Q: The target is a CarD-like/TRCF RNAP-interacting domain-containing protein from an Anaerolineae bacterium: MNDSSNGEFAVYDRVVHPAHGPGLITAVEQIDAAIAGFRRYYVIDIYEQNLTVRVPVRRADRLGLRSVMSSDRLGNVLQTLRSEPNSLPDDYKRRQATVRERIKVTRPVELAEVIRDLFWHGEKHHLTSVDTQLLRSSMDRLAWEMACAADSTPGDSLEQINLALGAPATNGTATQ

The starting design is a 73-residue minibinder: MSVTIDPDGKDFTFAFPRGADPREVRLQIIAWILVANWPRRRDEILAPLSPDERREVLARFDPARAEYLRQRR

Backbone model:
Amino acid sequence: MNDSSNGEFAVYDRVVHPAHGPGLITAVEQIDAAIAGFRRYYVIDIYEQNLTVRVPVRRADRLGLRSVMSSDRLGNVLQTLRSEPNSLPDDYKRRQATVRERIKVTRPVELAEVIRDLFWHGEKHHLTSVDTQLLRSSMDRLAWEMACAADSTPGDSLEQINLALGAPATNGTATQ
Amino acid sequence: MSVTIDPDGKDFTFAFPRGADPREVRLQIIAWILVANWPRRRDEILAPLSPDERREVLARFDPARAEYLRQRR
């Protein structure tokens, strides 16, 4: 039986599931050898939820499973949050469709861009309840991954996100 | 508990509450695989199971869902 370790994740790797967020691979299991099309599965305990997700090893890349970012990428994420926002459509249906499509990518810098753009859209215009939900869920997702990368807590990471959004690169924070 | 089926109908992602009973997880996964492969691979999927396991898998099997998926393939 061939080992699946060729550029693949190992038990105890920290990964990001595109729908469920970051988690830990706790095992690689083969689901019932008698079923045709035998597949090995990563077994992933999701940090944010009391949930275990099983993802087929051979489809993990196509399904969007990736490593948690390295800690040396944290600076890039924070700088992105501080950078000049791009405009989003004024029409809420188009804006929300755009945001949902961009969120599917789930890379940390790209998620930071969505957060920055949606946050600043709300400072100039009103956010619908759906916009607010998309913003909050994106911020939570990024905070959990930042916490994994920094070996810190999502609360501390969320504070860093909020500070970066409120304090452009050339301006200091309002307090502290 | 949930399953997500790849648009091709051949790959599955499964989500369960953490700490779920391994036996129950296995039986539920087999039931979802049966749904997605009904009726073509019915015998292949069910034959290795003990009589009790077979009963439990079939109790979890949703024939309306299986027919819905079959028609859309």

Where do they meet?

A: The binder's second strand pairs with the target strand carrying T52 and R54. Its helices reach the target's I31 to A36, and an acidic binder loop faces target R39 and R59. Structures and outcomes alike are computed here, not measured in an assay.

Q: In that binder strand, A15 contacts target L51, and F16 makes a backbone hydrogen bond with target T52. Is the binder improved by A15Q/F16L?

A: It appears not; predicted binding worsens sharply. No reliable bound arrangement emerges. The strand pairing may be disturbed, but neither mutation can be singled out.

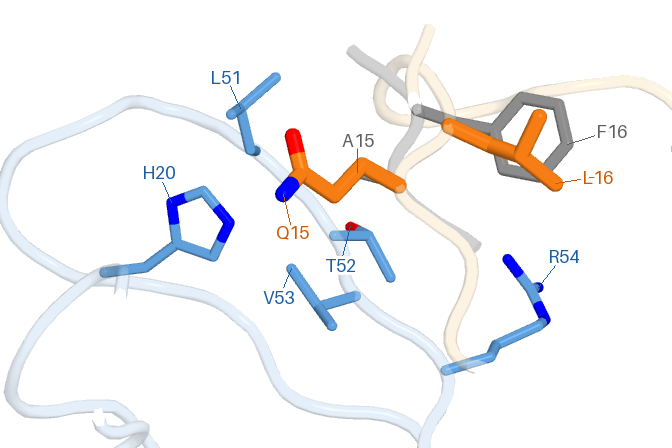
A15Q and F16L near target H20 and L51 to R54, with old side chains gray, new ones orange and target residues blue. Each close-up shows one of several predicted models, with close polar atoms joined by dashes; only those that persist from model to model count as bonds in the text.

Q: Next along the strand, P17 grazes target N50, L51 and T52. Does A15Q/P17Y weaken or strengthen the association?

A: It is predicted to weaken it, again leaving the binder's placement uncertain. Both candidates share A15Q, hinting that glutamine fits poorly, though it never appears alone.

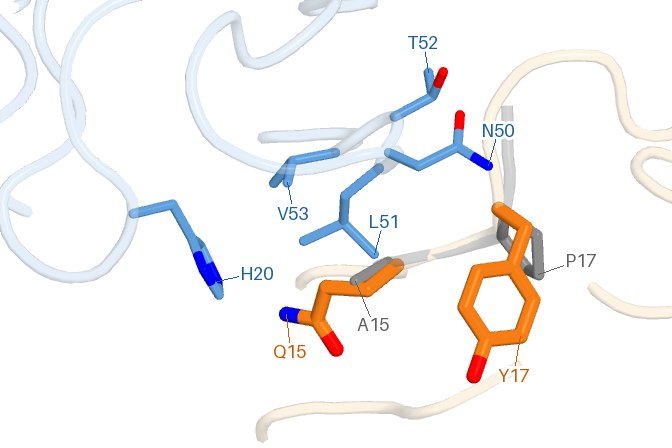
A15Q and P17Y near target H20 and N50 to V53.

Q: E44, in the binder's second helix, touches target A36 and hydrogen-bonds to its backbone. How does E44K stack up against the baseline?

A: Roughly level in the prediction. Lysine only brushes target A34 and A36, while binder I30 gains contact with target I35. The hydrogen bond seems dispensable.

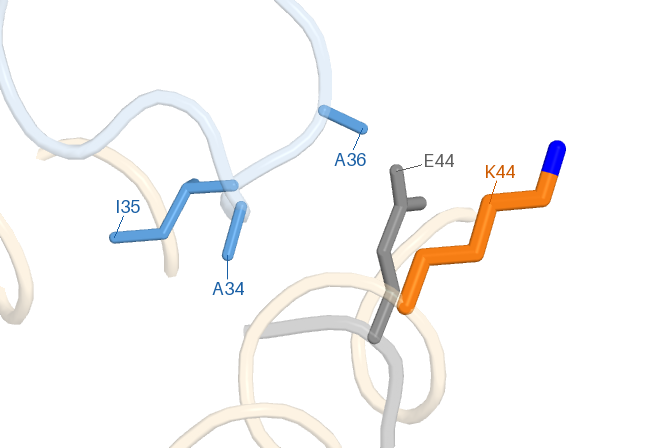
E44K beside target A34, I35 and A36.

Q: Binder loop residue D11 forms salt bridges with target R39 and R59. R18, just past the strand, forms one with target D45 and hydrogen-bonds to the target backbone at I46, Q49 and N50. How would you categorise D11Q/R18N?

A: Affinity-neutral, as modelled. Q11 meets target L63, and N18 hydrogen-bonds to target N50, L51 and T52. These contacts may offset the lost salt bridges.

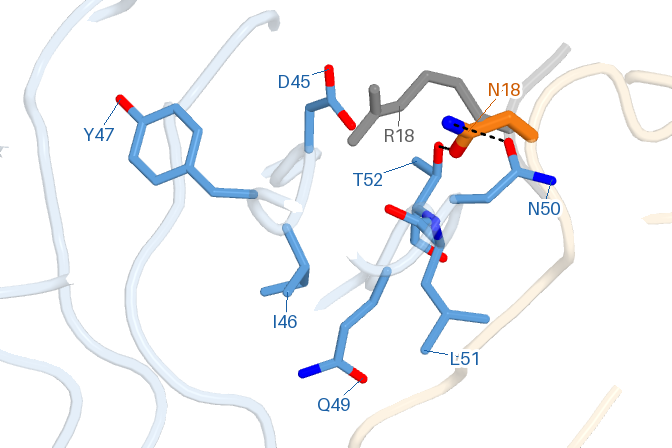
R18N among target D45 to Y47 and Q49 to T52.

Q: R41, in the binder's second helix, hydrogen-bonds to the backbone of target A36. Does R41N improve matters?

A: It appears not; predicted binding is about the same. Asparagine rests against target I35 instead, suggesting that this hydrogen bond is also optional.

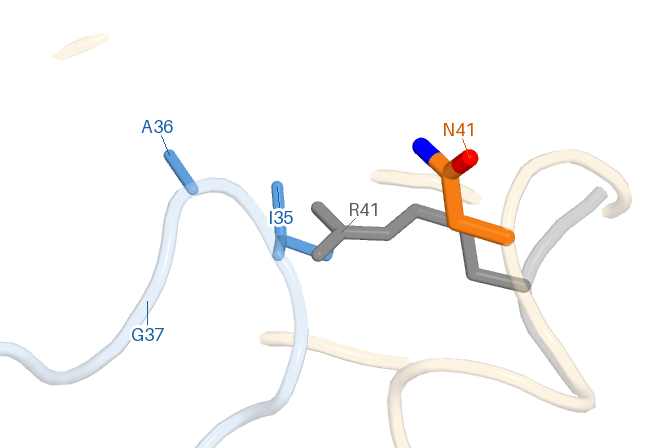
R41N beside target I35, A36 and G37.

Q: I33V/R41G changes that arginine along with I33, a first-helix residue lacking steady target contact. Is the association weaker or stronger?

A: Much stronger, by prediction, and this becomes the baseline. Neither new residue holds a steady target contact. Binder D11 gains a salt bridge with target R58, while binder R18 loses its bridge to target D45. Smaller side chains might let the helices settle differently, but the contacts don't explain the gain.

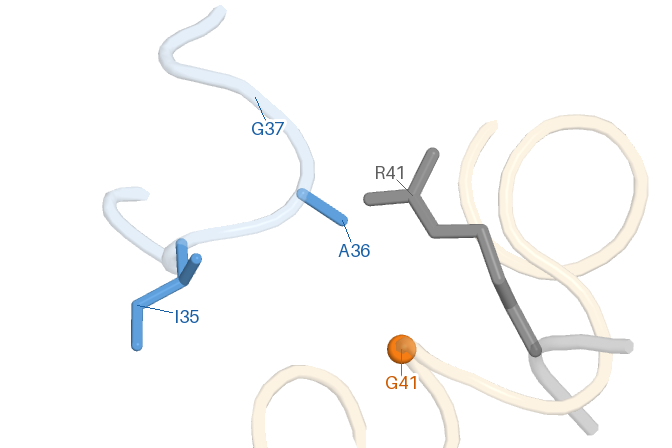
R41G beside target I35, A36 and G37.

Q: Binder strand residue T13 lightly touches target H17, V53 to P56, and L63. How does T13S compare with the baseline?

A: Ahead of it in predicted binding, so it is kept. Serine hydrogen-bonds to target H17 and sits against target V55. Binder T4 also reaches that histidine, and binder D11 gains target R62 and L63, although several loop salt bridges disappear. Dropping threonine's methyl probably lets the hydroxyl fit more closely.

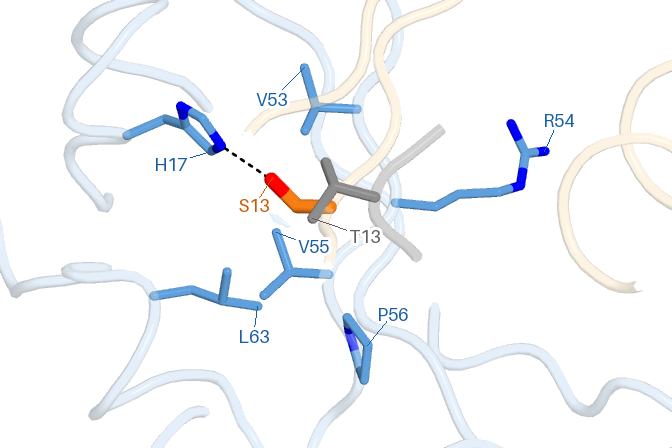
T13S among target H17, V53 to P56, and L63.

Q: Binder E44 now lies against target I35. Which category does E44T fall into?

A: Affinity-neutral in the model. Threonine keeps that contact. Together with E44K, this suggests that charge matters little here.

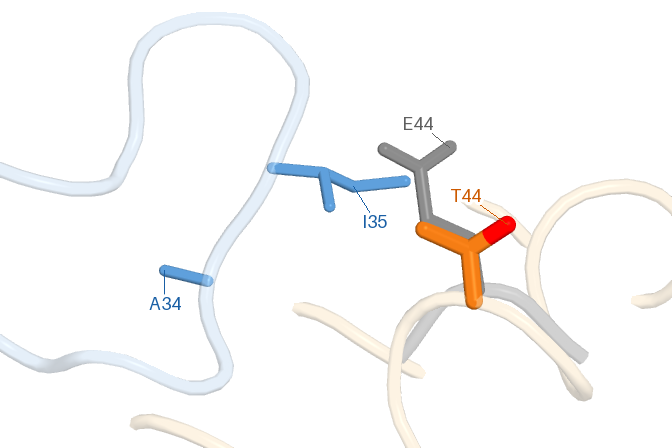
E44T beside target A34 and I35.

Q: V25, in the binder's first helix, leans on target R54. Is V25Y an improvement?

A: It appears not; computed binding falls steeply. Tyrosine adds a hydrogen bond to that arginine, but binder I29 loses touch with it, and binder D11 loses target R62 and L63. The ring may be too bulky, shifting the binder.

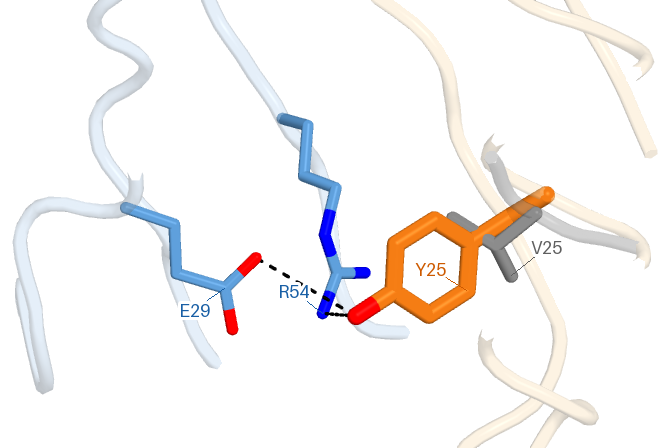
V25Y near target E29 and R54.

Q: In the same helix, R26 skims target I31 and D32, while I29 contacts target I31, Y41 and R54. What does R26F/I29V do to the association?

A: It weakens it greatly, according to the prediction. F26 only skims target I31, and V29 no longer reaches target R54. Shorter reach, or losing a positive charge near target D32, could be responsible.

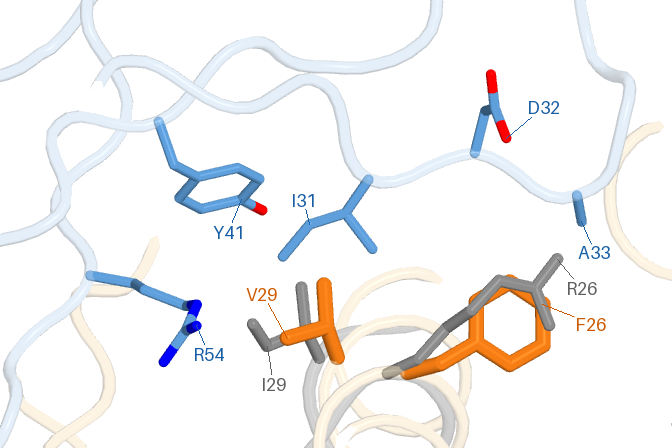
R26F and I29V near target I31 to A33, Y41 and R54.

Q: Binder strand residue F14 contacts target Y41 and bonds backbone to backbone with target R54. N37, in the first helix, touches target I35. Where does F14Q/N37H stand?

A: Far behind the baseline in predicted binding. Q14 keeps the backbone bond but loses target Y41, while H37 touches target I35 and F38. A polar residue at 14 may suit this spot poorly, though histidine could share the blame.

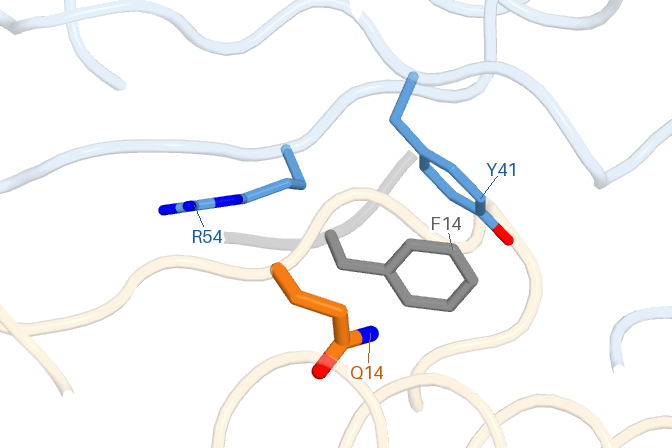
F14Q beside target Y41 and R54.

Q: How would you classify N37M, changing only that asparagine beside target I35?

A: Affinity-reducing, as computed. Methionine still touches target I35, so the contacts offer little explanation. Greater length or lost polarity may be the cost.

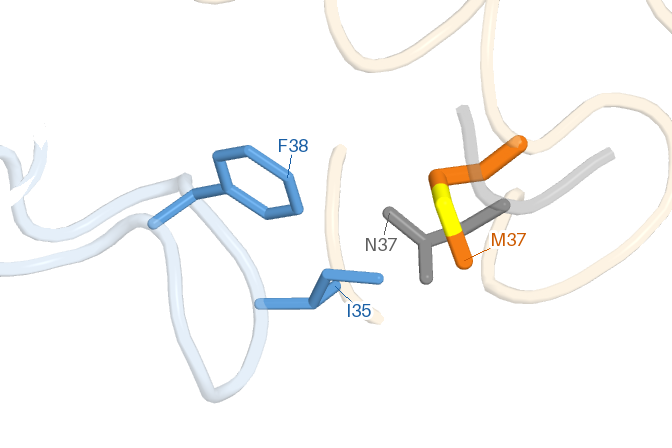
N37M beside target I35 and F38.

Q: Binder D11 now forms salt bridges with target R59 and R62 and touches target L63, while binder F14 still meets target Y41. Does D11A/F14L improve the binder?

A: It appears so; predicted binding rises, making this the baseline. Alanine nestles against target R59, R62 and L63, and binder D6 gains contact with that R62. L14 keeps the backbone bond but loses target Y41, so that contact seems unnecessary. Alanine may suit the arginines' nonpolar stems, though the two mutations' effects cannot be separated.

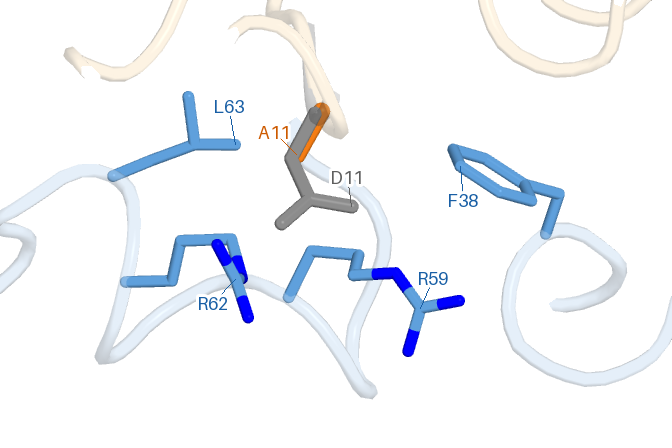
D11A near target F38, R59, R62 and L63.

Q: Binder A15 now rests against target H20, and binder N37 against target I35. Does A15P/N37S weaken or strengthen binding?

A: It is predicted to weaken it severely. Both new residues make only glancing contact, and binder T4 and D6 lose target H17 and R62, respectively. Proline lacks a backbone NH and may distort the strand, but serine could contribute too.

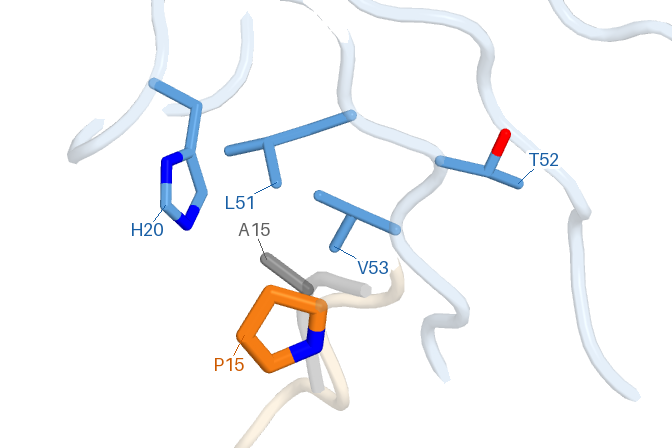
A15P near target H20, L51, T52 and V53.

Q: Binder loop residue D8 forms a salt bridge with target R62, and binder I29 touches target I31, Y41 and R54. How does D8E/I29Y stack up?

A: Roughly level with the baseline, as modelled. Glutamate keeps the bridge. Tyrosine gains target F38 and P56 and hydrogen-bonds to the backbone of that F38, but gives up target R54. The exchanges may balance out.

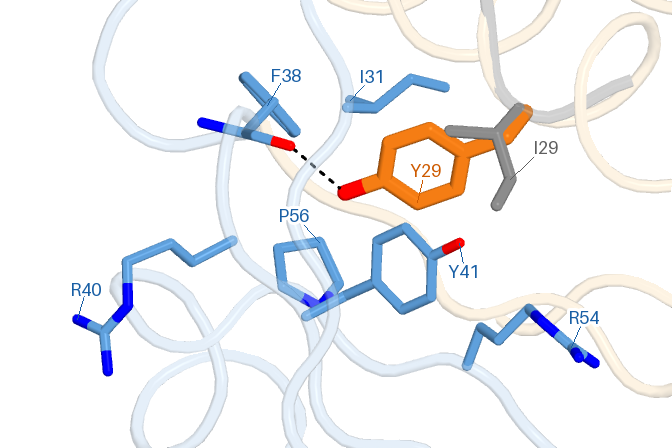
I29Y among target I31, F38, R40, Y41, R54 and P56.

Q: Which design comes out best?

A: The one carrying D11A/T13S/F14L/I33V/R41G, with a confidently modelled interface and far better predicted binding than the start: MSVTIDPDGKAFSLAFPRGADPREVRLQIIAWVLVANWPRGRDEILAPLSPDERREVLARFDPARAEYLRQRR

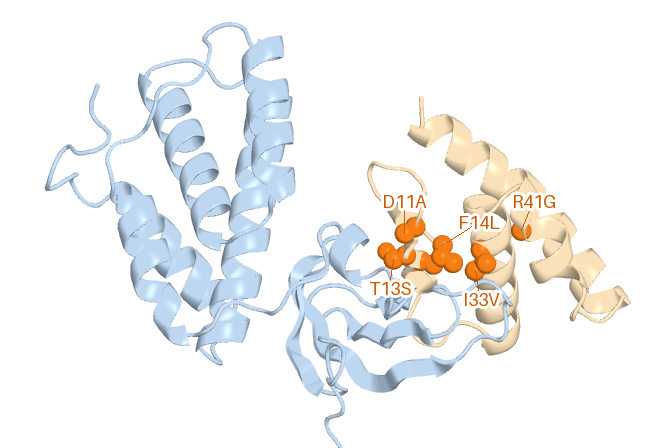
The final complex, with the target pale blue, the binder pale orange and side chains that differ from the start as orange spheres.

Q: What does this target want from a binder?

A: The predictions favor an intact strand, with binder positions 14 and 16 bonded to the backbone of target R54 and T52. Serine suits binder position 13, facing target H17. The best design has alanine at 11 and 15 and leucine at 14, with acidic D6 and D8 facing target R62.

In the binder's helices, they favor compact V25 against target R54, a sizeable hydrophobic residue at 29 over target I31 and Y41, N37 beside target I35, and V33 together with G41. Position 44 is tolerant.

They disfavor tyrosine at binder position 25 and methionine at 37. On evidence from paired mutations only, they also caution against glutamine at 14 or 15, proline at 15, and R26F/I29V.